# Swaps in a nanobody against a DUF3775 domain-containing protein

The starting design was a 126-residue nanobody (VHH), modelled against a largely helical site on a DUF3775 domain-containing protein from Ectothiorhodospiraceae. All structures and binding outcomes here were computed, and none came from an assay. Residues are numbered sequentially along each chain, without an antibody numbering scheme.

Target sequence: MLQISPNLVCWFISHVREFHAQEDVMLPDEPDHQNETWIDEALEEHADNVVYLELKNTVEELEPELQANMVALMWLGRGDYSEDEWDLALEEAKSNWTPRTADYLLATPMGADYLAEGLAMLGHSCEDD

Starting design: QVQLVESGGGPVEAGGSLRLSCAASGRTYTIFLMAWFRQAPGKEREFLSVLKVALDTTSIADSVKGRFTMSRDPAKITVYLQMNGLKPEDTAVYYCAATERILLSLSRDEEDYDDWGQGTQVTVSS

Co-folded model of the target and the binder:
């Protein structure tokens, strides 16, 4: 069962798209969750980017379990897990949680699309009010 | 793209309480900040409180700290201003405002807010 608010995920999606659309934002190819050098490079490039810093702060204020929900949603939408494997994806994301989770989510170039697809697979959509 | 509608204003006795509401509609999931301002006759518009929607983090102006509280409906984007211990000097038009632009801080500057309600009158009698 999704533990994070779908509305918060939708907020994140819309602003990650804003971040990725900025002309001076250069994102790496598909990030390696376990490669800290890759994460460090992403962090250096965005140290003074207002949208990046606020999105990072928002994710980091969440409990680690809720951050793992976002990662599991992204993996679901990326196709690593099927819809009926949500509990497996979530357990794996919880087990792999690190303090760099916000950076991983933000640096993933297709991350917003993966999150949106993951929400849709679980029956949620980012709709106008 | 966001529409704001205030309600809950009206006359009130000094020492009384009122709760203002601001309902947001449209693309509400894109809102970064919602804020309350007021403008008394002959004065500049004054910041009262701001809420960061994603985390429900609030800040409140020193002039009303301890008397006013800002909160949000957890199910939708409706923000409240609970006003206690009202004084005649609180008489003003109260405005709800929102911005979708991400800023470094909880902005107190009215120029950072793109969407405004029409305002609701609060009149505090002695």
């Amino acid at each position: 069962m999704l533990q994070i608010s779908p509305n918060l995920v939708c907020w994140f999606i819309s602003h990650v798209r804003e971040f990725h659309a900025q002309e001076d934002v250069m994102l790496p190819d598909e990030p390696d969750h376990q490669n800290e050098t890759w994460i460090d490079e992403a962090l250096e490039e965005h140290a003074d980017n207002v949208v990046y810093l606020e999105l990072k702060n928002t994710v980091e204020e969440l409990e680690p379990e809720l951050q793992a929900n976002m990662v599991a949603l992204m993996w679901l939408g990326r196709g690593d897990y099927s819809e009926d494997e949500w509990d497996l994806a979530l357990e794996e994301a919880k087990s792999n949680w690190t303090p760099r989770t916000a950076d991983y989510l933000l640096a993933t170039p297709m991350g917003a699309d993966y999150l949106a697809e993951g929400l849709a697979m679980l029956g949620h959509s980012c709709e106008d009010d | 793209q966001v529409q704001l509608v205030e309600s809950g204003g009206g006359p009130v006795e000094a020492g009384g309480s009122l709760r203002l509401s601001c309902a947001a509609s449209g693309r509400t999931y894109t809102i970064f900040l919602m804020a309350w301002f007021r403008q008394a006759p002959g004065k500049e518009r004054e910041f009262l409180s701001v809420l960061k929607v994603a985390l429900d983090t609030t800040s409140i102006a020193d002039s009303v700290k301890g008397r006013f509280t800002m909160s949000r409906d957890p199910a939708k984007i409706t923000v409240y201003l609970q006003m206690n211990g009202l004084k005649p000097e609180d008489t003003a038009v109260y405005y709800c405002a929102a911005t979708e632009r991400i800023l470094l801080s909880l902005s107190r500057d009215e120029e950072d807010y793109d969407d405004w309600g029409q305002g609701t009158q609060v009149t505090v009698s002695s």

In CDR1, G26 made a backbone-to-backbone hydrogen bond with the target's last residue, D129, and Y29 rested against target C10 and S14. T30 and I31 made backbone hydrogen bonds to target H15 and W11, while F32 lay against target E54.

In CDR2, K52 formed a salt bridge with that same E54, A54 touched target W11, and L55 met target T58 and E61. In CDR3, I102 sat against target H15, V51 and E54, and L104 against target V50. Swaps below always refer to the binder.

## 1. T30L

Predicted binding strength for the T30L mutant was lower than for the running best, at this point the starting design. T30 had made the CDR1 backbone hydrogen bond to target H15, and with leucine no reliable pose emerged. Leucine keeps the backbone groups, so its extra bulk or missing hydroxyl may have unsettled the loop.

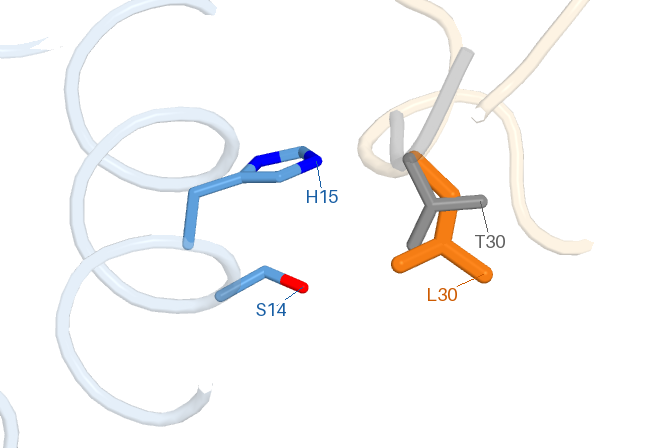
T30L beside target S14 and H15, with the old side chain in gray, the new one in orange and target residues in blue. Throughout, dashed lines are the polar contacts of just the one model drawn; the description keeps to bonds found in a majority of the models.

## 2. F32Y

If tested, F32Y would be expected to come out about level with the running best. Both rings lay against target E54, and the added hydroxyl found no new partner. This CDR1 position seemed to tolerate a polar group on its ring, but the swap was not kept.

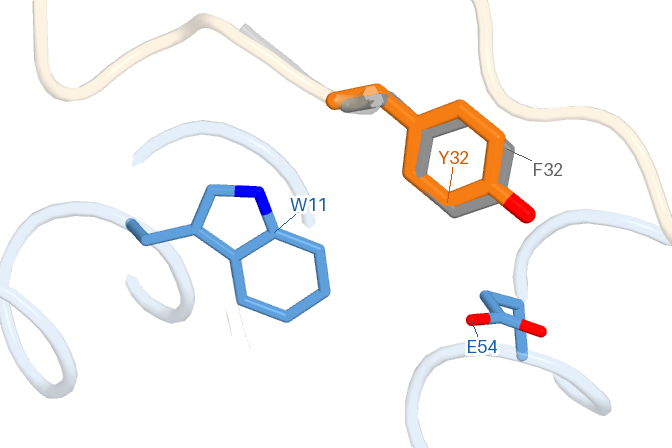
F32Y with target W11 and E54.

## 3. Y29S + T30L

For binding to the target, Y29S + T30L was predicted to be strongly detrimental. These CDR1 residues had met target C10, S14 and H15, and the mutant could not be placed with confidence. The drop exceeded that of T30L alone, suggesting an added cost from replacing the broad ring at 29 with a small serine.

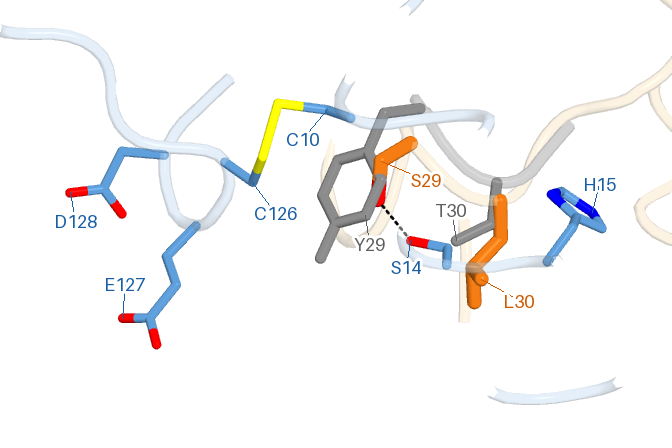
Y29S + T30L near target C10, S14, H15 and C126 to D128.

## 4. A54L + L104R

For this binder, A54L + L104R hindered predicted binding. A54 in CDR2 had touched target W11, and L104 in CDR3 had touched target V50, but the mutant's pose was uncertain. Leucine may have crowded the tryptophan, or arginine's charge may have suited the valine poorly. Neither swap was tried alone.

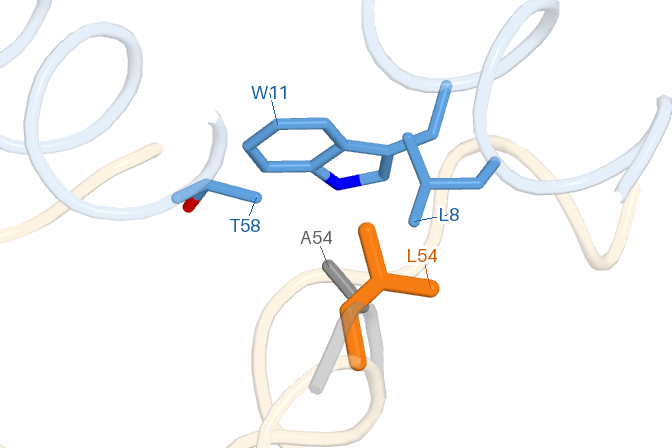
A54L with target L8, W11 and T58.

## 5. K52A

In silico, K52A sharply lowered affinity for the target. Alanine removed the CDR2 charge that had paired with target E54, and no dependable pose remained. The salt bridge was probably an anchor, offering a countercharge to a glutamate otherwise flanked by nonpolar binder side chains.

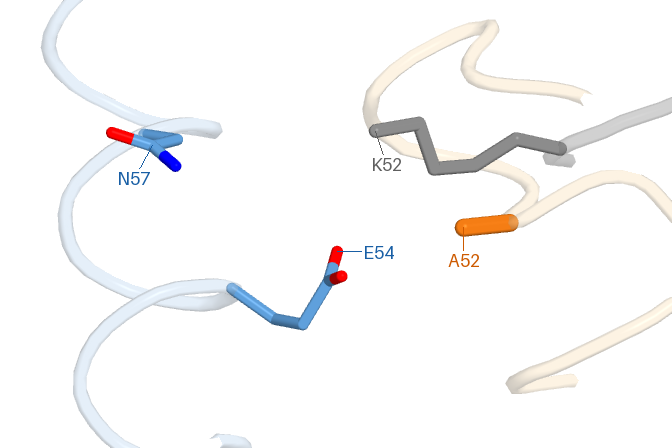
K52A with target E54 and N57.

## 6. Y29R + L103A

Y29R + L103A rendered the binder much less potent at binding the target in the prediction. Y29 had covered target C10 and S14, whereas L103 in CDR3 had only grazed target E54. The mutant had no trustworthy pose. Trading the ring for a flexible, charged chain was a plausible cause, but L103 might also have supported its own loop.

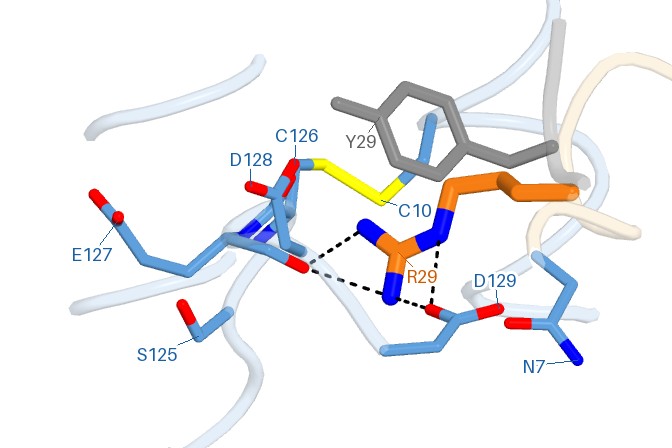
Y29R with target N7, C10 and S125 to D129.

## 7. I102D

Computed binding strength for the I102D mutant was far lower than for the running best. The CDR3 isoleucine had nestled against target H15, V51 and E54, and aspartate left the binding pose unresolved. It probably lost nonpolar contact while bringing a negative charge close to the target's glutamate.

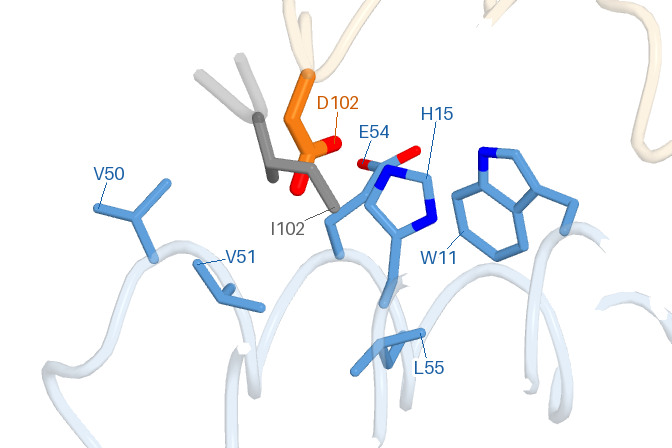
I102D among target W11, H15, V50, V51, E54 and L55.

## 8. Y29H + I102N

In a test, Y29H + I102N would be expected to fall far behind the running best. The mutant put smaller, more polar side chains where the binder had met target C10 and S14 through CDR1, and H15, V51 and E54 through CDR3. No convincing pose resulted. The outcome fitted a need for nonpolar surface at 102, although Y29H could have contributed too.

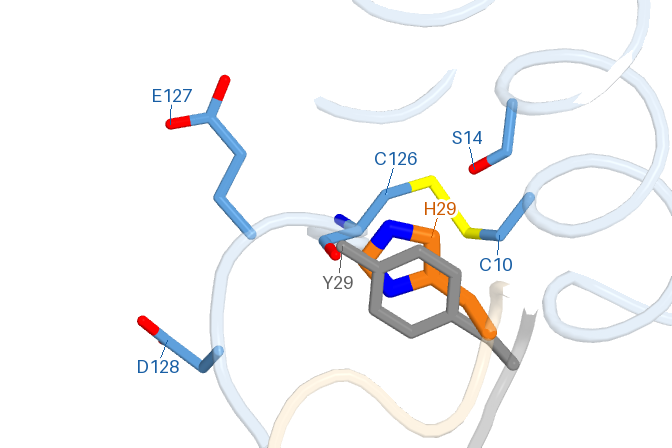
Y29H with target C10, S14 and C126 to D128.

## 9. T30I

For binding to the target, T30I was computed to be detrimental. As with leucine, the pose became uncertain, so the backbone hydrogen bond to target H15 could not be confirmed. Isoleucine shares threonine's branching near the backbone, which suggested that threonine's small size or hydroxyl was what mattered.

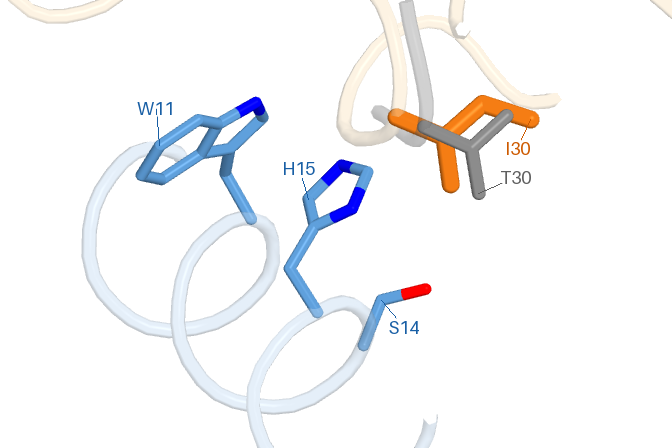
T30I with target W11, S14 and H15.

## 10. T28K

For this binder, T28K helped predicted binding. T28 in CDR1 had hardly reached target D129, but the longer, positive lysine lay against it and formed a salt bridge. Framework S25 also gained contact with D129, and Y29 now touched and hydrogen-bonded to target N7. The new charge pair probably helped secure the target's acidic tail. This mutant became the running best.

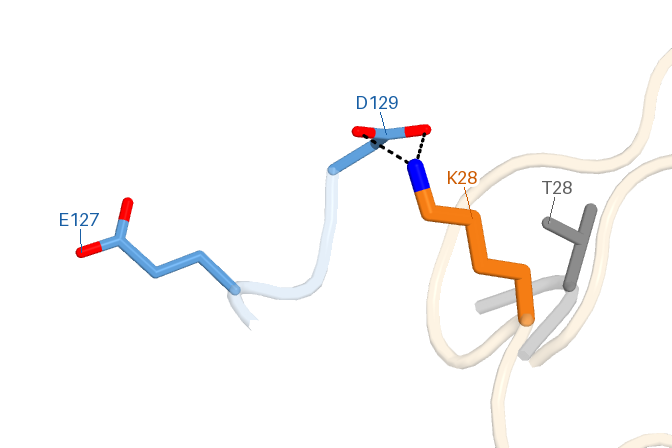
T28K with target E127 and D129.

## 11. Y29F

In silico, Y29F left affinity about the same as in the T28K running best. Phenylalanine gave up the hydrogen bond to target N7 but kept the ring's contacts with target N7, C10 and C126. The ring therefore seemed to matter more than its hydroxyl. The swap was not kept at this step.

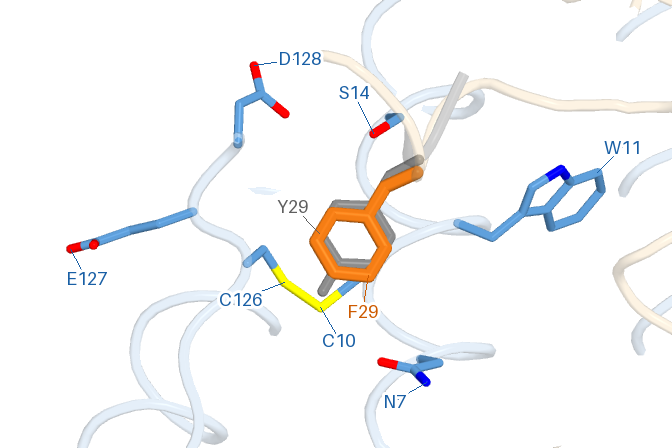
Y29F with target N7, C10, W11, S14 and C126 to D128.

## 12. L55F

L55F rendered the binder less potent at binding the target, according to the model. The CDR2 phenylalanine kept leucine's contacts with target T58 and E61 and also reached target L62. The contacts alone did not explain the decline, though a rigid ring may have fitted the helix surface less comfortably.

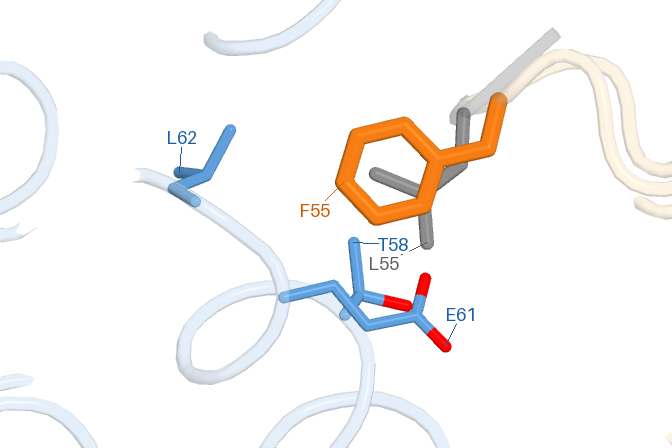
L55F with target T58, E61 and L62.

## 13. G26A

Predicted binding strength for the G26A mutant was far lower than for the running best. The backbone hydrogen bond to target D129 disappeared, and alanine made no lasting contact. Binder S25 and K28 also lost contact with D129, and R27 with target D128.

New contacts from binder Y29, L55 and L104 to target W11, L8 and L53, respectively, did not compensate. Glycine can adopt backbone shapes that are costly for alanine, and CDR1 may have needed one to hold the tail.

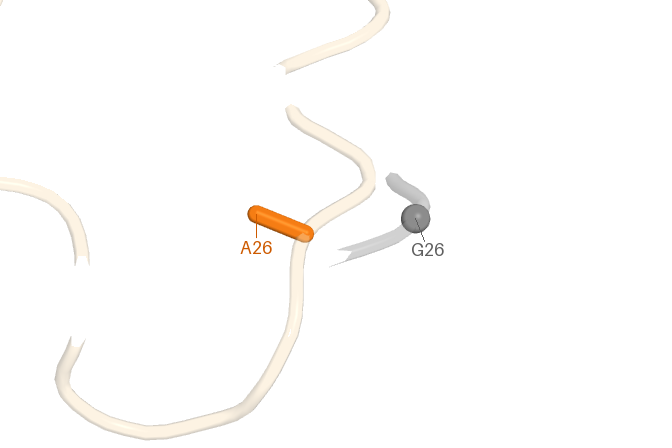
G26A, with the old binder laid onto the new pose and no target residue close enough to be drawn.

## 14. I102L

If tested, I102L would be expected to come out ahead of the running best. Leucine kept the contacts with target H15, V51 and E54 but gave up one that isoleucine had made with V50 in the T28K design. Nearby, binder L104 gained target L53 and E54, while Y29 lost its hydrogen bond to target N7.

Unlike aspartate or asparagine, leucine preserved the nonpolar character, and its different branching may have let CDR3 settle better against the helix. I102L joined T28K in the running best.

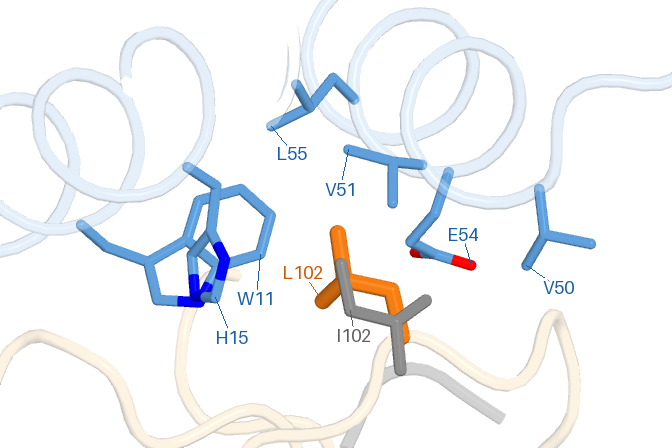
I102L among target W11, H15, V50, V51, E54 and L55.

## 15. Y29F + F32H

For binding to the target, Y29F + F32H was predicted to be beneficial. F29 still met target N7, C10 and C126, and H32 still lay against target E54. The new contacts came from binder L102, which now also reached target W11 and L55.

A smaller, polar ring may have suited the glutamate and let CDR3 sit closer. However, F32H was never tried alone, and Y29F had been neutral only in an earlier background, so the gain belonged to the pair. Both swaps were kept.

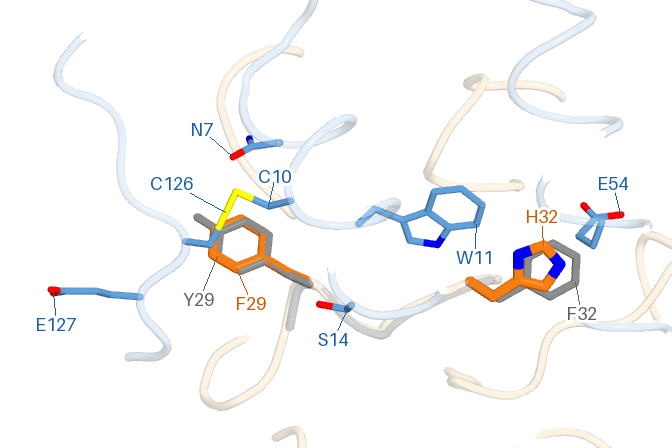
Y29F + F32H with target N7, C10, W11, S14, E54, C126 and E127.

## The resulting design

The best design overall carried T28K + Y29F + F32H + I102L. It was predicted to bind far better than the start, with a confidently modelled interface. That model also showed a hydrogen bond from binder K52 to target T58 and a backbone hydrogen bond from framework A75 to target N7.

Final sequence: QVQLVESGGGPVEAGGSLRLSCAASGRKFTIHLMAWFRQAPGKEREFLSVLKVALDTTSIADSVKGRFTMSRDPAKITVYLQMNGLKPEDTAVYYCAATERLLLSLSRDEEDYDDWGQGTQVTVSS

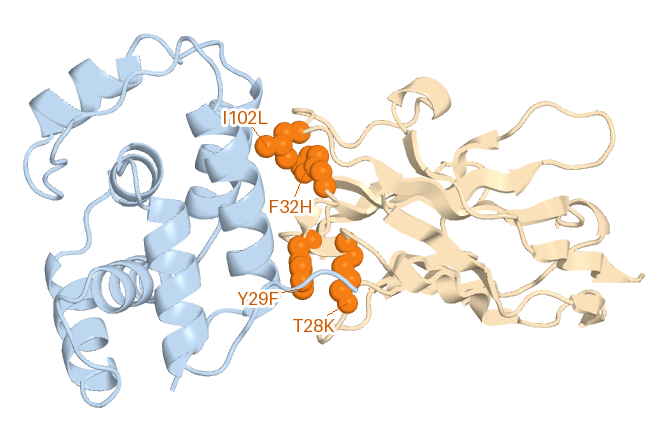
The whole final complex, with the target in pale blue, the binder in pale orange and side chains that differ from the start as orange spheres.

## What this target wants from a binder

The predictions favored positive charge opposite two target acids, with binder K52 facing E54 and K28 facing D129. They also favored glycine at binder position 26, whose backbone held the target's tail, and threonine at 30, where CDR1 hydrogen-bonded to target H15.

Binder position 102 did best with leucine, set among target W11, H15, V51, E54 and L55, with L104 alongside on target V50, L53 and E54. Position 29 suited phenylalanine or tyrosine against target N7, C10 and C126. Position 32 accepted each ring tried beside target E54, with histidine favored in combination with F29.

The predictions argued against alanine at binder positions 26 or 52, aspartate at 102, larger aliphatic side chains at 30 and phenylalanine at 55. Serine, arginine or histidine at 29, asparagine at 102, and A54L, L103A and L104R appeared only in disfavored pairs, so their individual costs remained uncertain.